# Shaping a minibinder for a Rhodococcus protein

The target is a Rhodococcus protein containing a mycothiol-dependent maleylpyruvate isomerase metal-binding domain. The site is a largely helical surface bordered by loops, and the design facing it is a 94-residue minibinder.

Target sequence: MTDSVATRTQDVRRLINKLLDGVMRVPMGQWDEQAGRLAWTRWETAEHLADDLFVYAATLAAPSYPADLPFETTRRRVGAPDELVHSKRAAGPQGIAAVIGSASNLLIAIAEATPPHVTADHVYGRTGAEGFAAMTCVEVIVHGHDIFSGTEVEWAPDEALCSRTVARLFPDVAGTLTAGSYSELLWATGRIQLPGSPYRSEWRWHNQVLGA

Starting design: SAALYRVYNDDGELIVYAAGIFMGNLQVFILRFDEDKLSFSLIVDPDRIDDDDVKSMEFYADDDGDVYLIIRFKDGGKSIYEVKTEENEIERVL

Every structure and binding effect here is a computational prediction, not a measurement. Each trial mutates the baseline, the best design so far, and its mutations carry forward only if it becomes the new baseline.

## The N105 helix and the interface rim

Trial 1. What happens when the binder takes F22Y/Q27T?

Result: The predicted effect is strongly negative. Binder F22 originally rests against target G101 and N105, and binder Q27 hydrogen-bonds to that asparagine. The variant cannot be placed reliably, so its contacts are unknown.

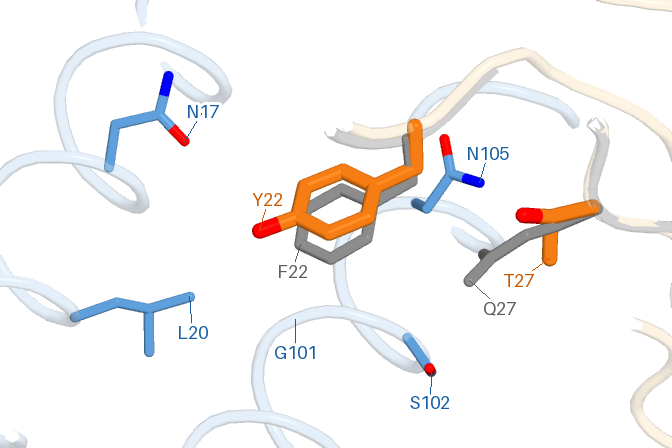
F22Y/Q27T overlaid on the earlier pose, with old side chains gray, new ones orange, and target residues, including G101 and N105, blue. Throughout, dashed lines are the polar contacts of just the one model drawn; the text counts only contacts that most of the models share.

Trial 2. How does Q27E/L42I fare?

Result: It scores far above the start and becomes the baseline. Binder E27 keeps the hydrogen bond to target N105 and adds one to target S102, against which binder I42 and F29 now settle. The binder's G20 backbone also bonds to target N105. A closer fit to this helix may explain the gain, though neither mutation is isolated.

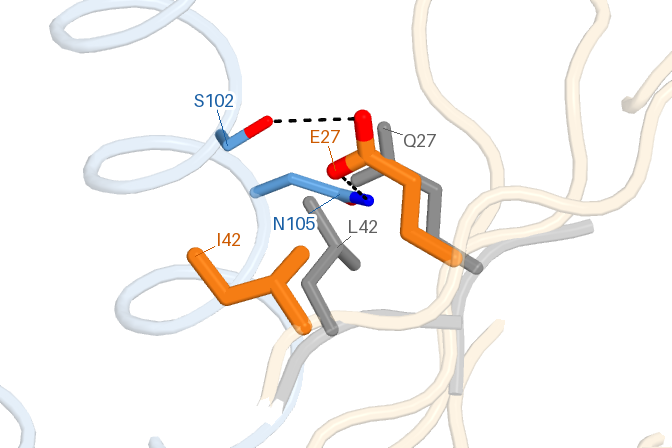
Q27E/L42I beside target S102 and N105.

Trial 3. What about N25K/D34E, in strand 3 and a loop?

Result: The pair is predicted to be beneficial and joins the baseline. Binder position 25 has no lasting target contact either way, and position 34 loses a backbone hydrogen bond to target Y65. The contacts do not explain the gain.

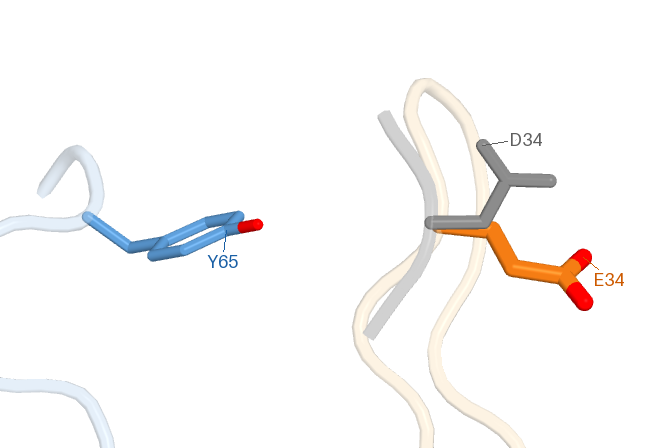
D34E near target Y65.

Trial 4. What does N9D/F22S do?

Result: It scores far below the baseline. Binder F22 touches target L20, G101 and N105, whereas serine reaches only N105. Lost nonpolar surface probably outweighs a new backbone hydrogen bond from binder I21 to that asparagine. Binder position 9 makes no steady contact.

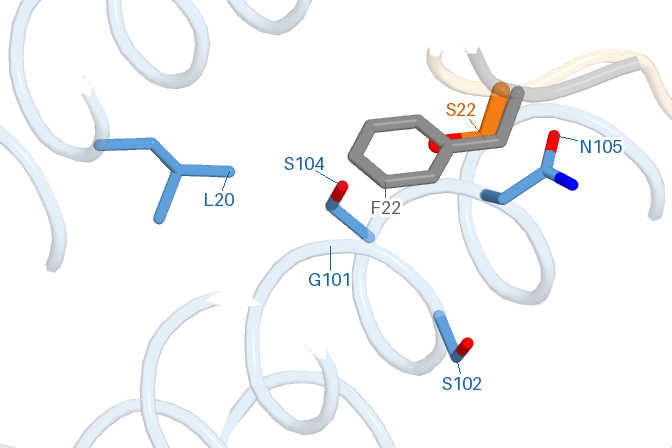
F22S near target L20, G101 and N105.

Trial 5. How does strand 2 respond to A19L/I21L?

Result: The pair is computed to be unfavorable. Binder position 19 still only grazes target A109, while binder L21 gains a backbone hydrogen bond to target N105. Binder F22 shifts from target L20 and G101 toward R13, N17 and I108, and binder R6 loses its bond to target L60. These rearrangements may be the cost.

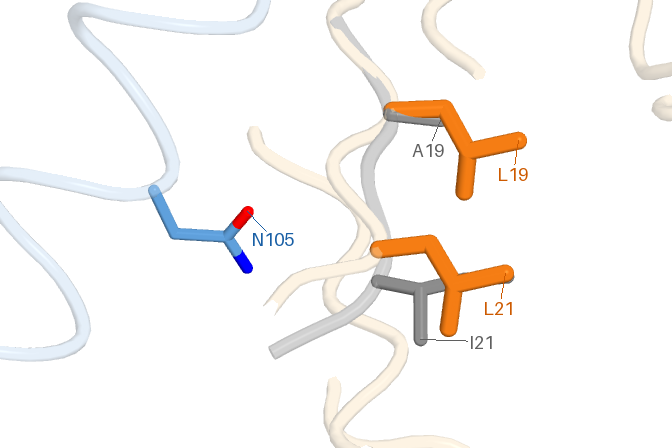
A19L/I21L with target N105.

Trial 6. Where does F22L/E27R land?

Result: It underperforms in silico by a wide margin. Binder L22 retains target G101 and N105 but misses L20. Binder R27 lacks glutamate's hydrogen bonds to target S102 and N105, and the binder's G20 bond disappears too. Either mutation could be responsible.

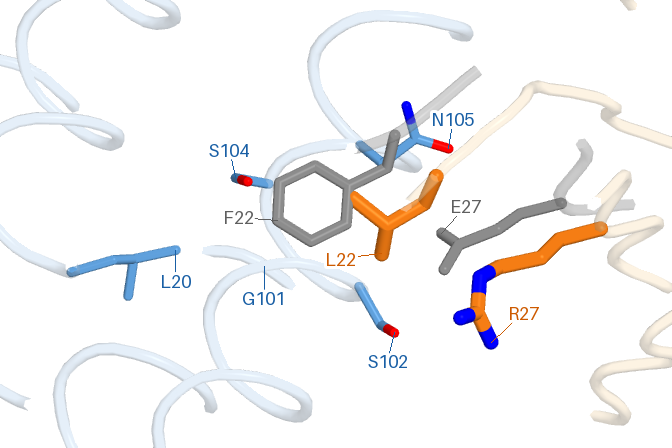
F22L/E27R among target L20, G101, S102 and N105.

## The A62 patch and its neighboring helices

Trial 7. What follows from E27Q/F33W, both in strand 3?

Result: The predicted effect is negative. Binder Q27 preserves the hydrogen bonds to target S102 and N105, and tryptophan lies against target A62 and Y65 as phenylalanine does. Such similar contacts leave the decline unexplained.

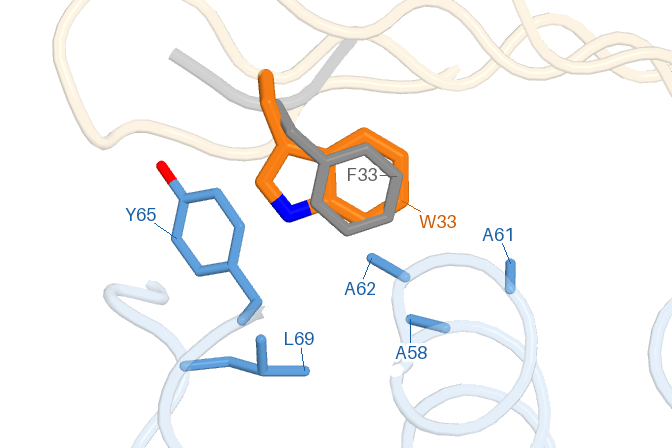
F33W near target A58, A62 and Y65.

Trial 8. What if the binder carries R6E/F33R?

Result: This is predicted to be strongly deleterious. In the baseline, binder R6 hydrogen-bonds to the backbone of target L60 and A61, and binder F33 covers target A62 and Y65. The variant has no dependable placement. Plausibly, glutamate cannot replace arginine as a donor, and a charge suits the ring's nonpolar patch poorly.

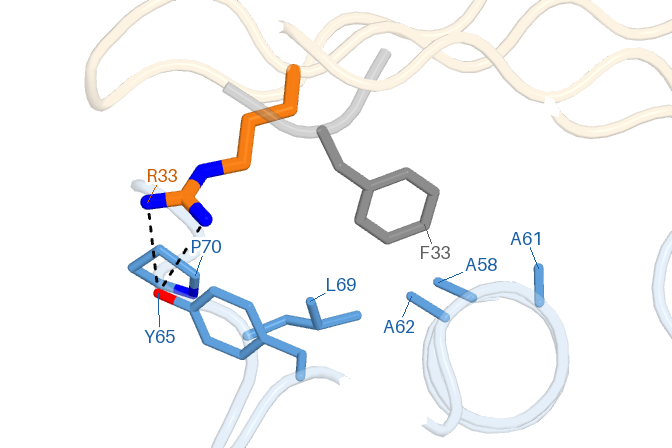
F33R near target A62, Y65 and L69.

Trial 9. How does L14F/K37M compare?

Result: It scores far below the baseline. Binder position 14, in strand 2, meets target A62 with either side chain, and loop position 37 loses only a glancing contact with target P70. Neither observation accounts for so large a drop.

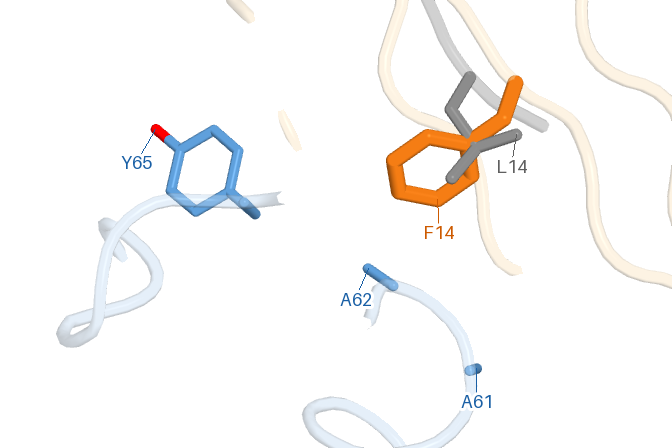
L14F beside target A61, A62 and Y65.

Trial 10. What comes of F29W/I42V, in strands 3 and 4?

Result: The pair is computed to be highly unfavorable. Binder W29 keeps target S102 and L106 but trades N105 for F54, while binder position 42 skims target S102 before and after. The bond from binder G20 to target N105 is lost, suggesting that the larger ring may disturb the fit along this helix.

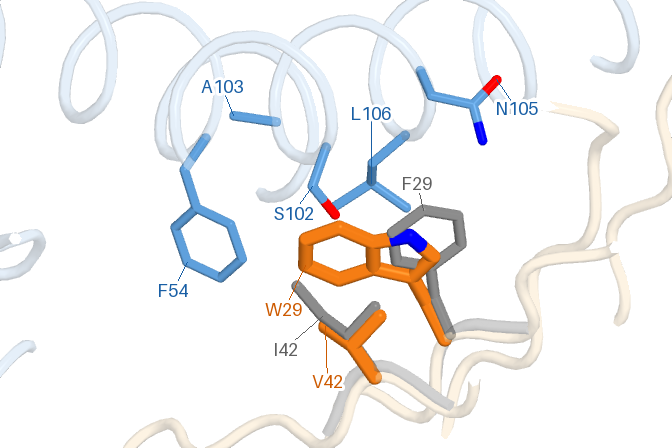
F29W/I42V with target F54, S102, N105 and L106.

Trial 11. And L4D/F33V?

Result: The predicted effect is strongly negative. Baseline L4 leans on target A113, and baseline F33 on target A62 and Y65, but the variant's position is uncertain. Adding a charge at one nonpolar contact and shrinking another could both contribute.

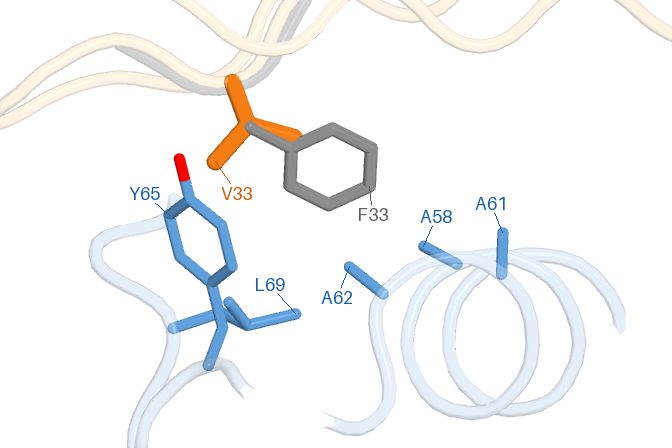
F33V overlaid on the earlier pose, near target A62 and Y65.

Trial 12. What does I21M/F22I bring?

Result: It greatly underperforms in silico. Binder M21 gains a backbone hydrogen bond to target N105, but binder I22 gives up target L20 and G101, keeping only N105. A branched aliphatic side chain may be a poor substitute for the broad ring.

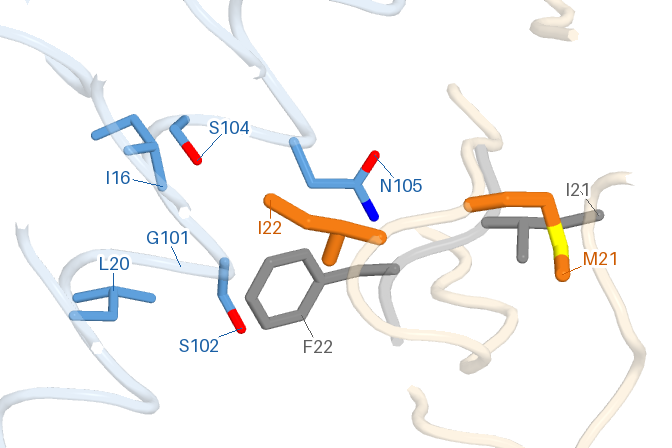
I21M/F22I near target L20, G101 and N105.

Trial 13. How does the design respond to R6L/I42V?

Result: It scores far below the baseline. No trustworthy arrangement emerges for the complex. Leucine cannot make binder R6's side-chain hydrogen bonds to target L60 and A61, a plausible cause. However, I42V also appears in trial 10 and may share the blame.

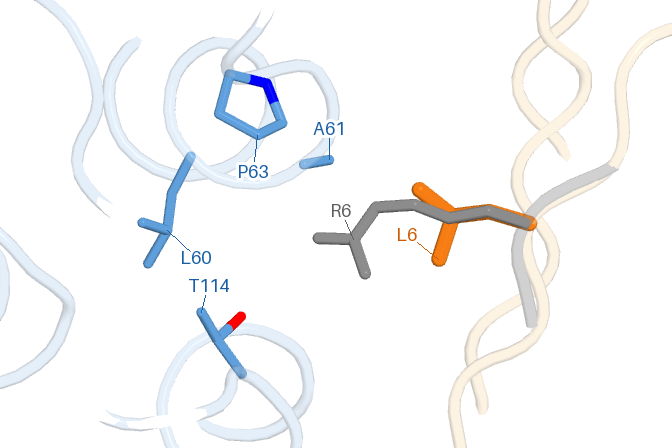
R6L overlaid on the earlier pose, beside target L60 and A61.

Trial 14. What is the effect of E13D/E27R?

Result: It is predicted to be strongly deleterious. Binder position 13 has no steady partner in either form. As in trial 6, binder R27 forfeits the hydrogen bonds to target S102 and N105, and the binder's G20 bond goes too. The repetition suggests that long, positive arginine fits poorly here.

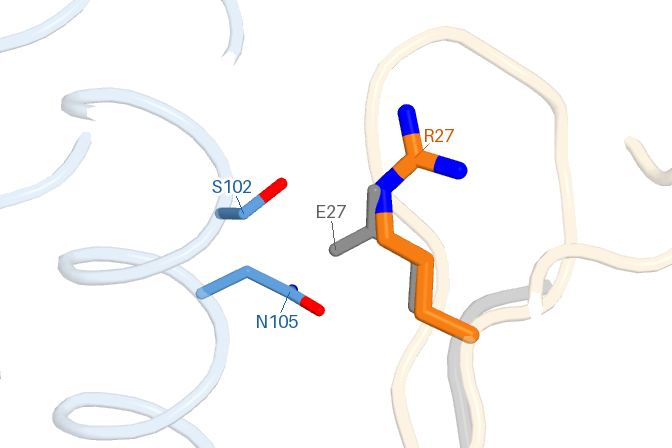
E27R beside target S102 and N105.

## The flanks near N17, A113 and F71

Trial 15. What happens with M23Q/S79Y, in a loop and strand 7?

Result: It outperforms the baseline in silico and replaces it. Binder position 23 goes from no steady contact to brushing target N17, and binder position 79 remains unengaged. Binder A2, F22 and F29 gain target E112, I108 and A109, respectively, while binder G20 loses its bond and F22 leaves target L20 and G101. The benefit may be indirect, and its source is unclear.

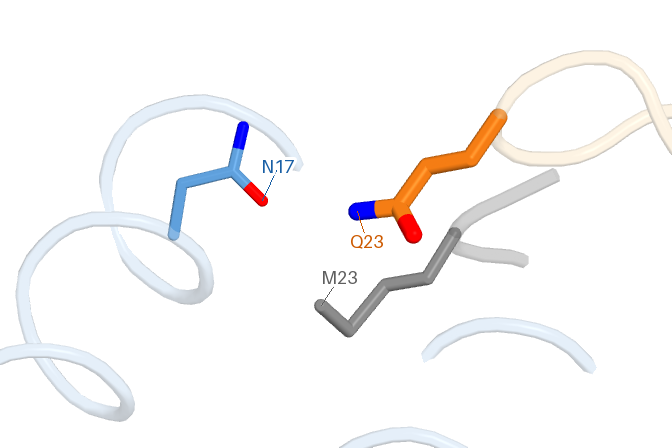
M23Q near target N17.

Trial 16. Where does L4T/L14F land?

Result: It scores far below the baseline. Binder T4 still meets target A113, and binder F14 adds target Y65 to A62. Yet binder F33 loses target F71, and binder D36 loses its backbone hydrogen bond with target E72, along with a close approach of their like charges. Together with trial 9, this casts suspicion on extra bulk at position 14.

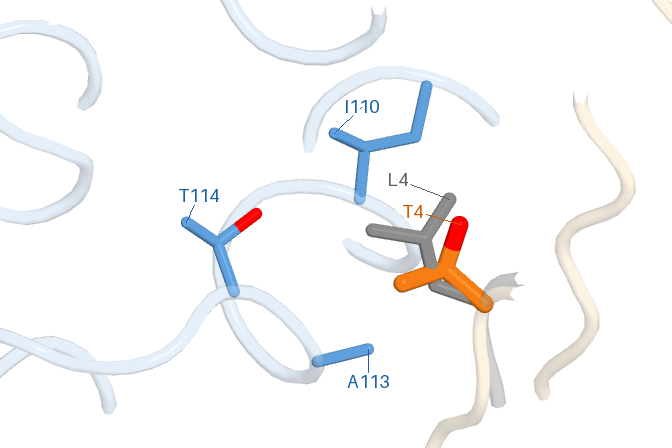
L4T with target I110, A113 and T114.

Trial 17. How about L4S/L38M, in strands 1 and 4?

Result: The pair is computed to be unfavorable. Binder S4 scarcely reaches target A113, while binder M38 adds target A58 to F54 and F71. Binder F33 again loses target F71, and binder D36 its backbone bond. Those losses may outweigh methionine's added reach.

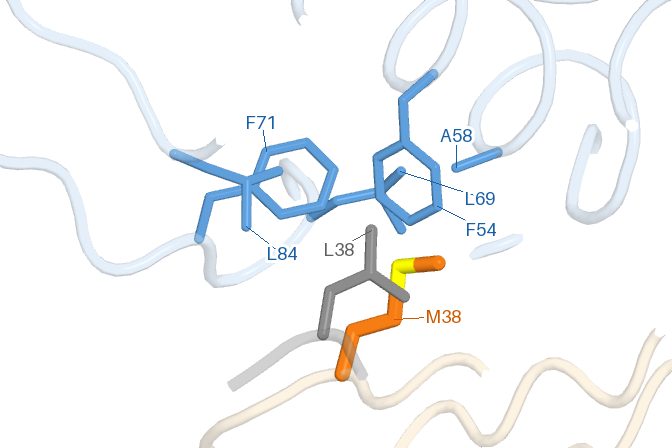
L38M among target F54, A58 and F71.

Trial 18. What does A2S/L4Q do near the binder's N-terminus?

Result: The predicted effect is strongly negative. Binder S2 keeps target A109 and now hydrogen-bonds to target E112. Binder Q4 keeps target A113 and bonds to target T114 and the I110 backbone. However, the binder's F33 contact with target F71 and its D36 backbone bond vanish. New polar bonds may not repay these losses and the cost of shedding water.

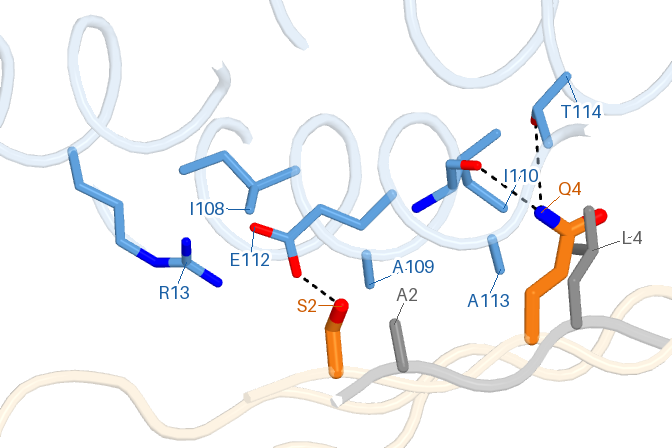
A2S/L4Q near target A109, I110, E112, A113 and T114.

## The interface as a whole

The best design comes from trial 15. It carries M23Q/N25K/Q27E/D34E/L42I/S79Y, scores far above the start, and has a confidently predicted interface.

Final design: SAALYRVYNDDGELIVYAAGIFQGKLEVFILRFEEDKLSFSIIVDPDRIDDDDVKSMEFYADDDGDVYLIIRFKDGGKYIYEVKTEENEIERVL

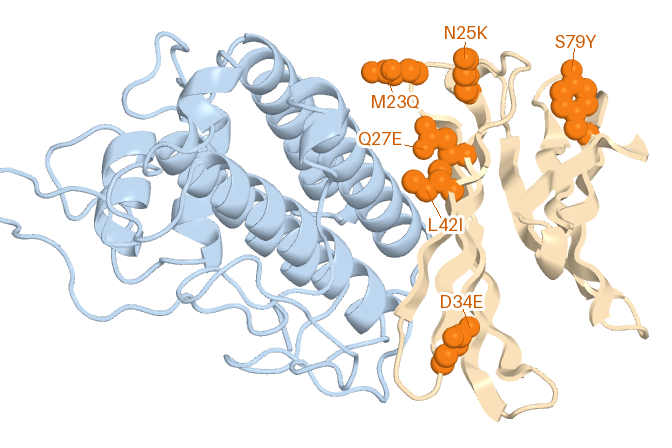
The final complex, with the target pale blue, the binder pale orange, and side chains that differ from the start as orange spheres.

The predictions favor a nonpolar sheet face with a few well-placed hydrogen bonds. Binder F22 lies against target R13, N105 and I108, and binder F29 against target N105, L106 and A109. Binder L31, L38 and F40 gather around target F54, while binder L14, V16 and F33 cover the target's A61 and A62 region. Binder L4 meets target A113, and binder I42 meets target S102.

For polar contacts, the predictions favor arginine at binder position 6, donating to the target's L60 and A61 backbone, and glutamate at position 27, accepting from target N105. The backbone bond between binder D36 and target E72 also appears worth preserving.

They favor keeping phenylalanine at binder positions 22, 29 and 33 and leucine at 4 and 14. They disfavor designs with arginine at 27, polar residues at 4, a ring at 14, or tryptophan at 29 or 33. Because the mutations come in pairs, each single-position preference remains an inference.